Scientist: A glutamate on one of the target's helices catches my eye, because the starting nanobody holds it through both a side chain and its backbone. The target is an ArsR family transcriptional regulator from Halobacteria.

Target sequence: MSVTRRDVLEELERQSDASTGKRTSVESLADALAADERTVREQLDGLESCALADIDANGRVRITVTGEELLALDLDEMIVVDAEVTDRG

Starting nanobody: QVQLQESGGGLVQAGGSLRLSCAASGSIFNIIFMGWYRQAPGKEREFVAGISRLGGTDYADSVKGRFTISRDNDTVYLQMNSLKPEDTAVYYCAALKIIRLRYNDLYMYWGQGTQVTVSS

Here is the predicted structure of the unmutated complex.
Amino acid sequence: MSVTRRDVLEELERQSDASTGKRTSVESLADALAADERTVREQLDGLESCALADIDANGRVRITVTGEELLALDLDEMIVVDAEVTDRG
Amino acid sequence: QVQLQESGGGLVQAGGSLRLSCAASGSIFNIIFMGWYRQAPGKEREFVAGISRLGGTDYADSVKGRFTISRDNDTVYLQMNSLKPEDTAVYYCAALKIIRLRYNDLYMYWGQGTQVTVSS
């Protein structure tokens, strides 16, 4: 059961909404992904550390506006790499 | 290779206002989020407010209606109104950058922090 950051973010988008603030639970995400809750929670913590997910004090989670914008780009074709930019620092 | 320069912290009485600024410089081409986090003594760092590349905003529930994030070019501002003693913390500017590639390689850059102290 290999659950990626992308898998979790995509499912989070299906179950939550940044503009309305609708949240979901780790249990609901894990059920939809057919994944262990511990694994989903680890991926959510990673997403939160990158401002792509928001976890409230009750442990309920939603996608952020940044997360929605990132998914609107094609993640498999996300080529925001500019060799000139990386060389220039 | 993003440098974040915070300013605007200080001491203020409860009910007062402060405005924090964070200027980004360096390799800022692929920044997709800038925002503010805070850390009070003995507590974990927590999200306060953020603004996305396209201008969308997010706020922690504890600051909604009191704090406003905005952006002017590469500088992000946090207007903090109706301040409470529980807002006392070191406030850190953060920027999320897409560094490279098709593999979703993201990196969060942090400022050194600015102290906000709200006295009663």

Colleague: That is the target's Glu69, numbering sequentially along each chain rather than by an antibody scheme. Every structure and binding effect here is computed, not measured. The binder's Ser52 and Leu54, in CDR2, hydrogen bond to Glu69, while its Asp58 forms a salt bridge with target Arg62. CDR1 rests on the target's Ala51, Thr66 and Val80, and CDR3 on its Cys50 and Met78.

Scientist: Call the best design so far the baseline. Would changing the binder's Gly56 to His hurt how it sticks?

Colleague: Yes, it's predicted to hurt, so the baseline stays. Glycine only grazes the target's Val65 and Glu69, whereas histidine packs against Val65 and hydrogen bonds to Glu69. However, the pose shifts and binder Asp58 loses its packing on target Thr64. The ring may gain its contacts at the expense of the overall fit.

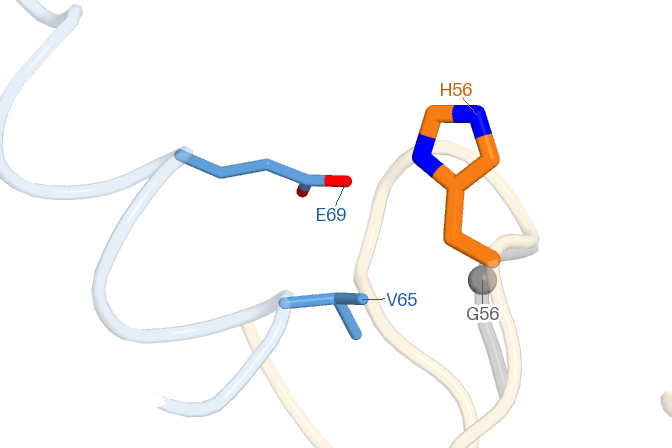
Gly56 to His near Val65 and Glu69, with the old side chain gray, the new one orange and target residues blue. Dashes in these pictures mark polar contacts in a single prediction; some don't hold up in repeat predictions, and the text doesn't count them.

Scientist: Rank Ser52 to His against the baseline. Which binds more strongly?

Colleague: The baseline, by a wide predicted margin. Serine hydrogen bonds to target Glu69, and with histidine there is no reliable bound arrangement. The ring is probably too large for the space.

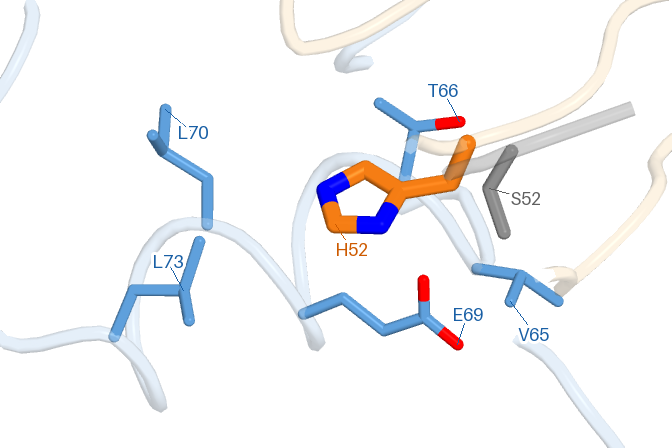
Ser52 to His, with the target's Val65, Thr66, Glu69, Leu70 and Leu73.

Scientist: Does Phe33 to Val, in CDR1, bind more tightly?

Colleague: No, predicted binding is far weaker, and we drop it. Phenylalanine lies against the target's Ala51 and Thr66, while the valine variant has no trustworthy pose. Valine is hydrophobic too, but presumably too short to cover that surface.

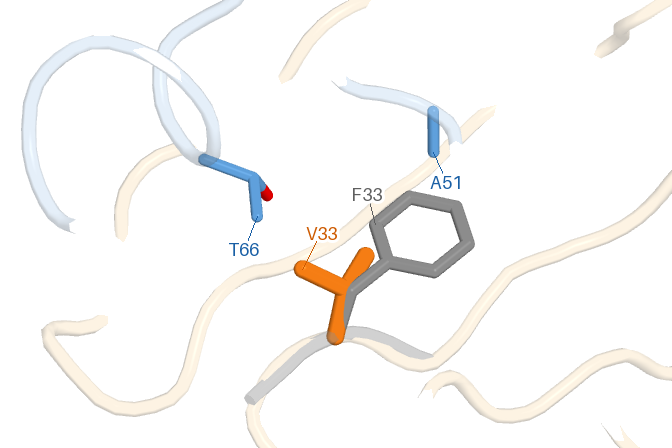
Phe33 to Val, laid onto the earlier pose beside the target's Ala51 and Thr66.

Scientist: Does Gly56 to Arg leave binding intact?

Colleague: Yes, and it's predicted to improve it, making this the new baseline. Where glycine hardly makes contact, arginine packs on target Val65, hydrogen bonds to Ser19 and forms salt bridges with Glu68 and Glu69. A long, flexible, positive side chain seems to suit this acidic patch better than histidine. Binder Asp58 again loses target Thr64, so that loss alone can't explain the histidine result.

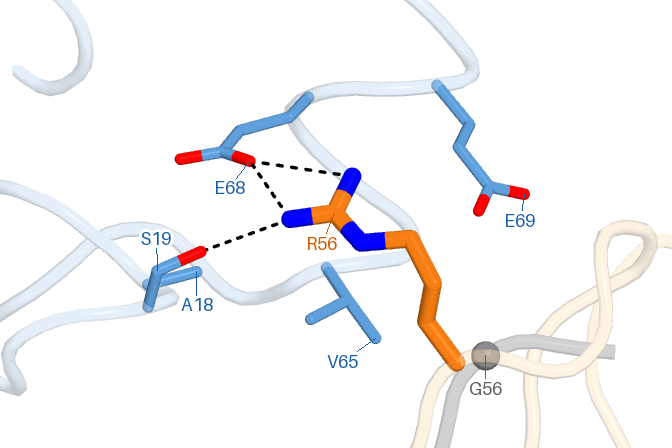
Gly56 to Arg among the target's Ala18, Ser19, Val65, Glu68 and Glu69.

Scientist: Do Asp58 to Glu and Tyr103 to Phe together improve binding, or are they a liability?

Colleague: They improve predicted binding, and both carry forward. Glu58 keeps the salt bridge to target Arg62, the packing on Val65 and the hydrogen bond to its backbone, and with one more carbon it also reaches Thr64. In CDR3, Tyr103 has no lasting contact, but Phe103 settles against the target's Arg5, Arg6, Leu9 and Leu70. Losing the hydroxyl may make the ring easier to bury. Since the changes come together, neither can claim the gain.

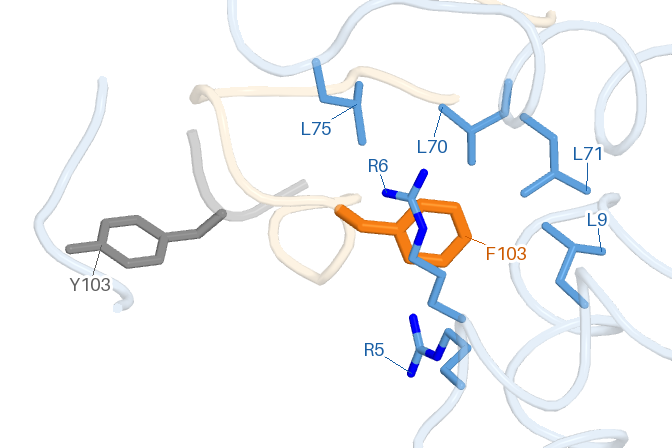
Tyr103 to Phe, with the old binder laid onto the new pose near the target's Arg5, Arg6, Leu9, Leu70, Leu71 and Leu75.

Scientist: Would Leu54 to Ile hurt?

Colleague: Yes, it's expected to, so leucine stays. Both pack against target Glu69, but the backbone hydrogen bond to it disappears with isoleucine. Branching close to the backbone may nudge the loop out of position.

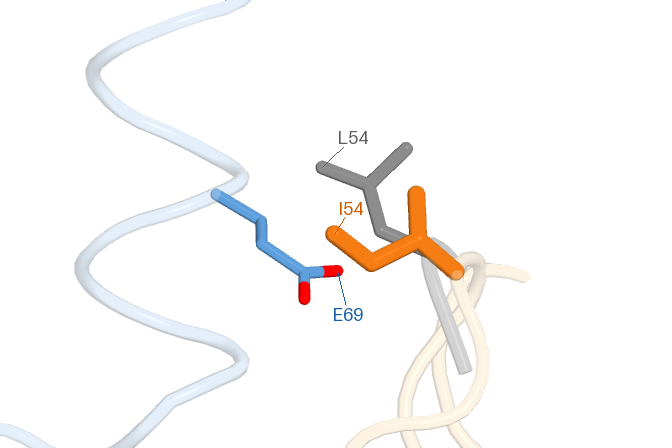
Leu54 to Ile beside the target's Glu69.

Scientist: Which is stronger, the baseline or Leu101 to Gly in CDR3?

Colleague: Neither; they look equivalent in the predictions, and we keep leucine. It packs on the target's Leu75 and Met78, whereas glycine just brushes Leu75 and Val80. Meanwhile binder Arg56 regains a salt bridge to target Glu69 that has lapsed in the baseline. That might compensate, or the leucine may simply add little.

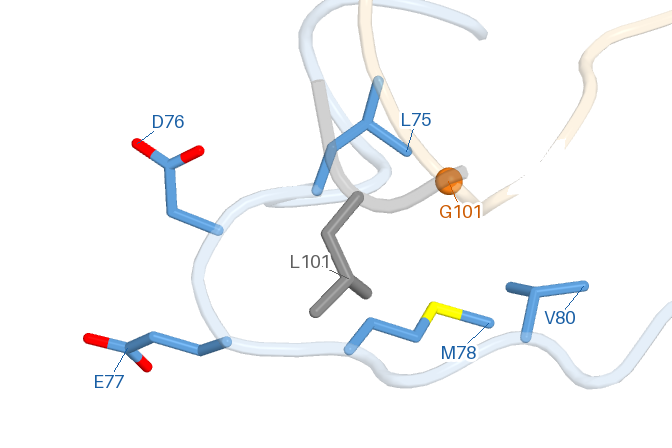
Leu101 to Gly near the target's Leu75, Asp76, Glu77, Met78 and Val80.

Scientist: Does Asn104 to Phe bind more tightly?

Colleague: Yes, it's modelled as tighter and becomes the baseline. Asparagine scarcely reaches target Arg5, but phenylalanine packs on Arg5, Arg6, Leu9 and Leu70, displacing binder Phe103 from the first three. The binder's Ile98 also gains target Leu70, and its Leu101 gains Leu73. Leucines and the aliphatic stems of arginines make a good bed for a ring, and supplying it from position 104 seems to seat the loop better.

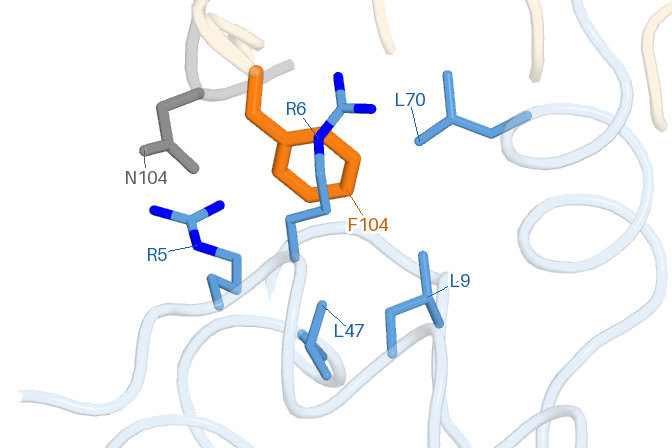
Asn104 to Phe among the target's Arg5, Arg6, Leu9, Leu47 and Leu70.

Scientist: Does Arg56 to Val, with Tyr109 to Ile, leave binding intact?

Colleague: No, the pair impairs predicted binding and is set aside. Valine still packs on target Val65 but can't replace arginine's salt bridge to Glu68. Neither residue at binder position 109 holds a stable contact. The lost charge is the likelier cause, though this round can't separate the two changes.

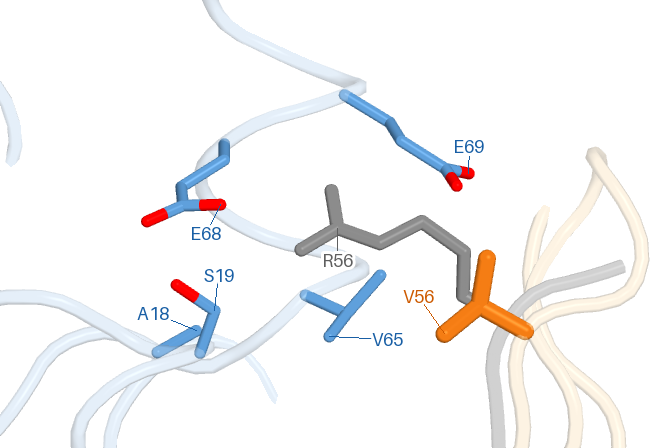
Arg56 to Val near the target's Ala18, Ser19, Val65, Glu68 and Glu69.

Scientist: Is Phe104 to Trp an improvement or a liability?

Colleague: Neither; it's computed to be neutral, so phenylalanine stays. Tryptophan covers the same four target residues, adds Leu71 and makes a backbone hydrogen bond to Arg5. The patch accepts a bigger ring, but phenylalanine apparently captures most of the benefit.

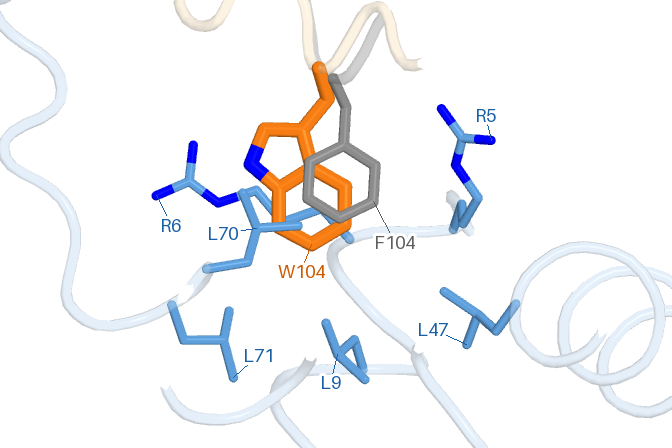
Phe104 to Trp among the target's Arg5, Arg6, Leu9, Leu47, Leu70 and Leu71.

Scientist: Would Glu58 to Gln plus Lys97 to Pro hurt?

Colleague: Yes, the predicted damage is large, and neither is kept. Gln58 retains only the packing on target Val65, losing the Arg62 salt bridge, the Thr64 contact and the hydrogen bond to Val65's backbone. Pro97 gives up lysine's salt bridge to target Asp82. The pose shifts, with binder Ile98 leaving target Leu70 and binder Phe104 leaving target Arg5. Proline may also distort CDR3, but we can't apportion the loss.

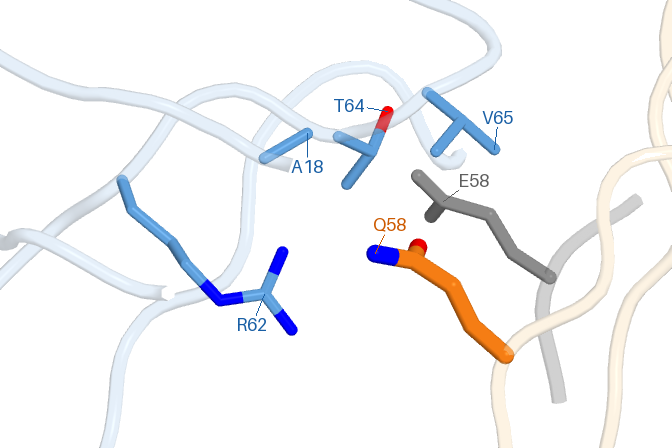
Glu58 to Gln beside the target's Ala18, Arg62, Thr64 and Val65.

Scientist: How does Glu58 to Asn alone rank against the baseline?

Colleague: The baseline is predicted to bind more strongly. Asparagine only skims target Arg62 and loses glutamate's hold on Thr64 and Val65. Aspartate is about as short yet forms the salt bridge, which suggests that the negative charge matters here.

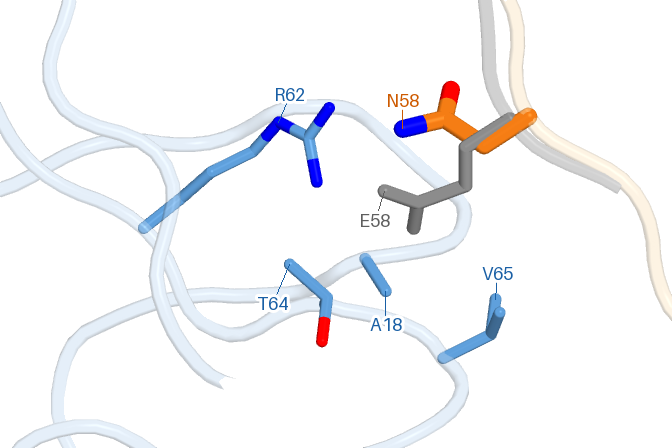
Glu58 to Asn beside the target's Ala18, Arg62, Thr64 and Val65.

Scientist: Does Arg102 to Asp, in CDR3, bind more tightly?

Colleague: No, predicted binding is essentially unchanged, as is the baseline. Either residue makes only glancing contact with the target's Arg6 and Leu75. Reversing a charge near an arginine might seem useful, but no salt bridge forms, perhaps because this position faces mostly solvent.

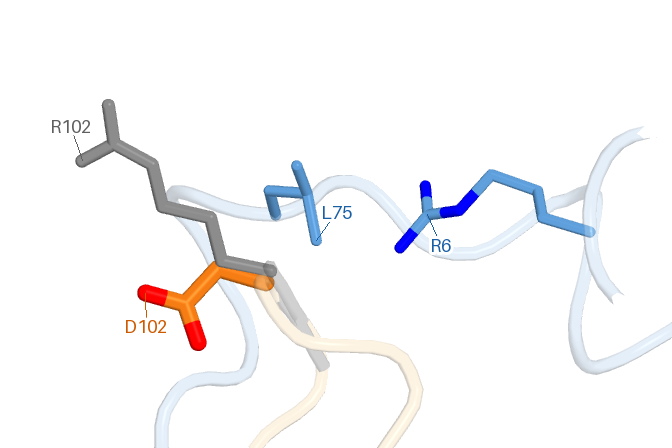
Arg102 to Asp near the target's Arg6 and Leu75.

Scientist: Does Arg100 to His leave binding intact?

Colleague: Yes, it's essentially untouched in the prediction, and arginine stays. Arginine has no persistent partner, and histidine merely grazes target Val85, so there seems little to gain or lose.

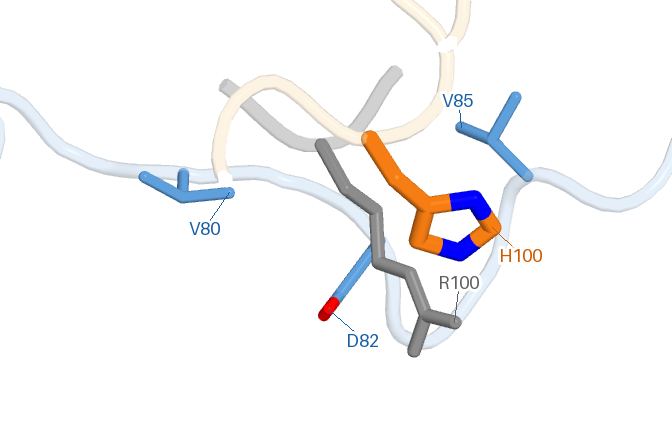
Arg100 to His near the target's Val80, Asp82 and Val85.

Scientist: Does Ser52 to Arg help, or is it a liability?

Colleague: It's a severe predicted liability, so we keep serine and its hydrogen bond to target Glu69. The arginine variant finds no dependable pose. A positive charge could pair with that glutamate in principle, but there probably isn't room.

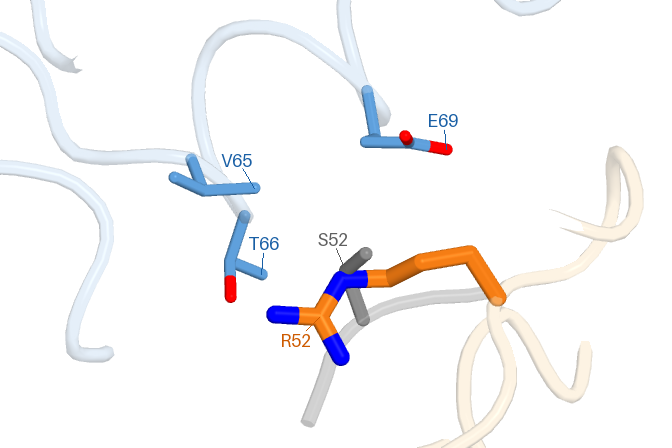
Ser52 to Arg beside the target's Val65, Thr66 and Glu69.

Scientist: Would Ser52 to Tyr hurt?

Colleague: Yes, it's predicted to hurt badly, and the baseline stands. Tyrosine trades the hydrogen bond to target Glu69 for packing on Val65, Thr66 and Glu69, plus hydrogen bonds to Thr66. But the binder shifts: its Phe33 leaves the target's Ala51 and Thr66, its Ile32 moves from Thr66 to Leu73, and its Leu54 picks up Ala72 and Leu73. The ring seems to pry CDR1 from its seat. As with histidine and arginine, bulk is the likely problem.

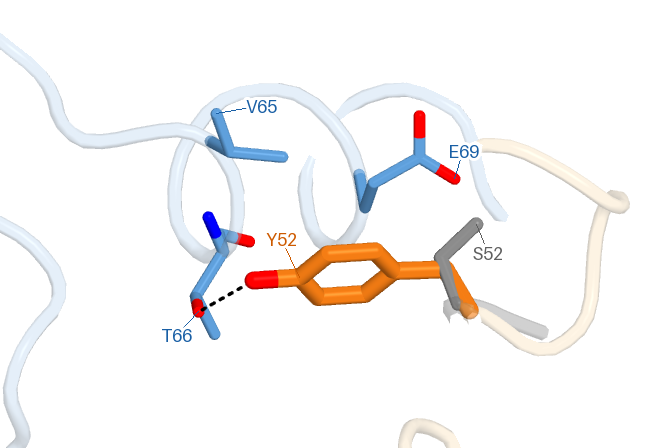
Ser52 to Tyr, with the old binder laid onto the new pose near the target's Val65, Thr66 and Glu69.

Scientist: Rank Arg53 to Ala, in CDR2, against the baseline.

Colleague: They look equivalent in predicted strength, so we keep arginine. This residue hydrogen bonds to target Glu69 through the backbone, which alanine does too. Elsewhere, binder Leu106 gains target Leu70 while binder Leu101 loses target Leu75, with no evident net effect.

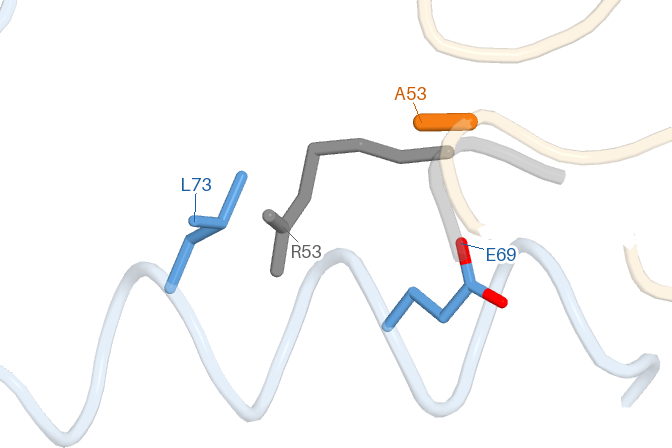
Arg53 to Ala near the target's Glu69 and Leu73.

Scientist: Does Arg53 to Gly bind more tightly?

Colleague: No, modelled binding is about the same, and the baseline holds. The backbone bond to target Glu69 survives even though the pose shifts. Binder Leu101 swaps the target's Leu75 for Asp74 and Glu77, and binder Leu106 again meets target Leu70. The side chain at 53 appears dispensable.

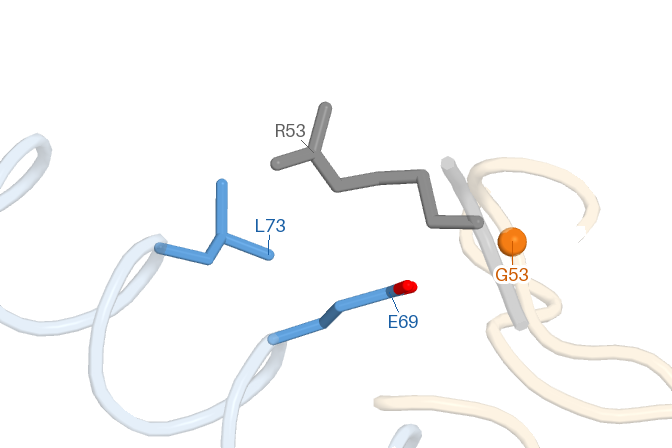
Arg53 to Gly near the target's Glu69 and Leu73.

Scientist: Which design is best overall?

Colleague: The one carrying Gly56 to Arg, Asp58 to Glu, Tyr103 to Phe and Asn104 to Phe. It's predicted to bind far better than the start, with a confidently modelled interface.

Final nanobody: QVQLQESGGGLVQAGGSLRLSCAASGSIFNIIFMGWYRQAPGKEREFVAGISRLGRTEYADSVKGRFTISRDNDTVYLQMNSLKPEDTAVYYCAALKIIRLRFFDLYMYWGQGTQVTVSS

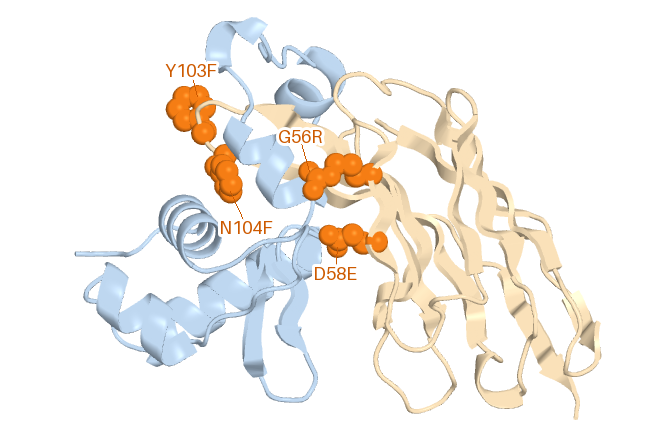
The final complex, with the target pale blue, the binder pale orange and side chains that differ from the start as orange spheres.

Scientist: So what does this target want from a binder?

Colleague: The predictions favor a close fit around its Glu69, with a small hydrogen-bonding serine at binder position 52 and backbone bonds from 53 and Leu54. On either side they favor matched charges: arginine at 56 for the target's Glu68, and an acid at 58 for its Arg62. They also favor aromatic rings at 33, against the target's Ala51 and Thr66, and at 104, against its Arg5, Arg6, Leu9 and Leu70. Binder Lys97 pairs with target Asp82, though its contribution is never isolated.

Side chains at 53 and 100 to 102 look tolerant of the changes tried. The predictions argue against bulk at 52, a short side chain at 33, isoleucine at 54, histidine at 56 and a neutral amide at 58. Extra contacts seem worth having only when the binder keeps its seat on the target.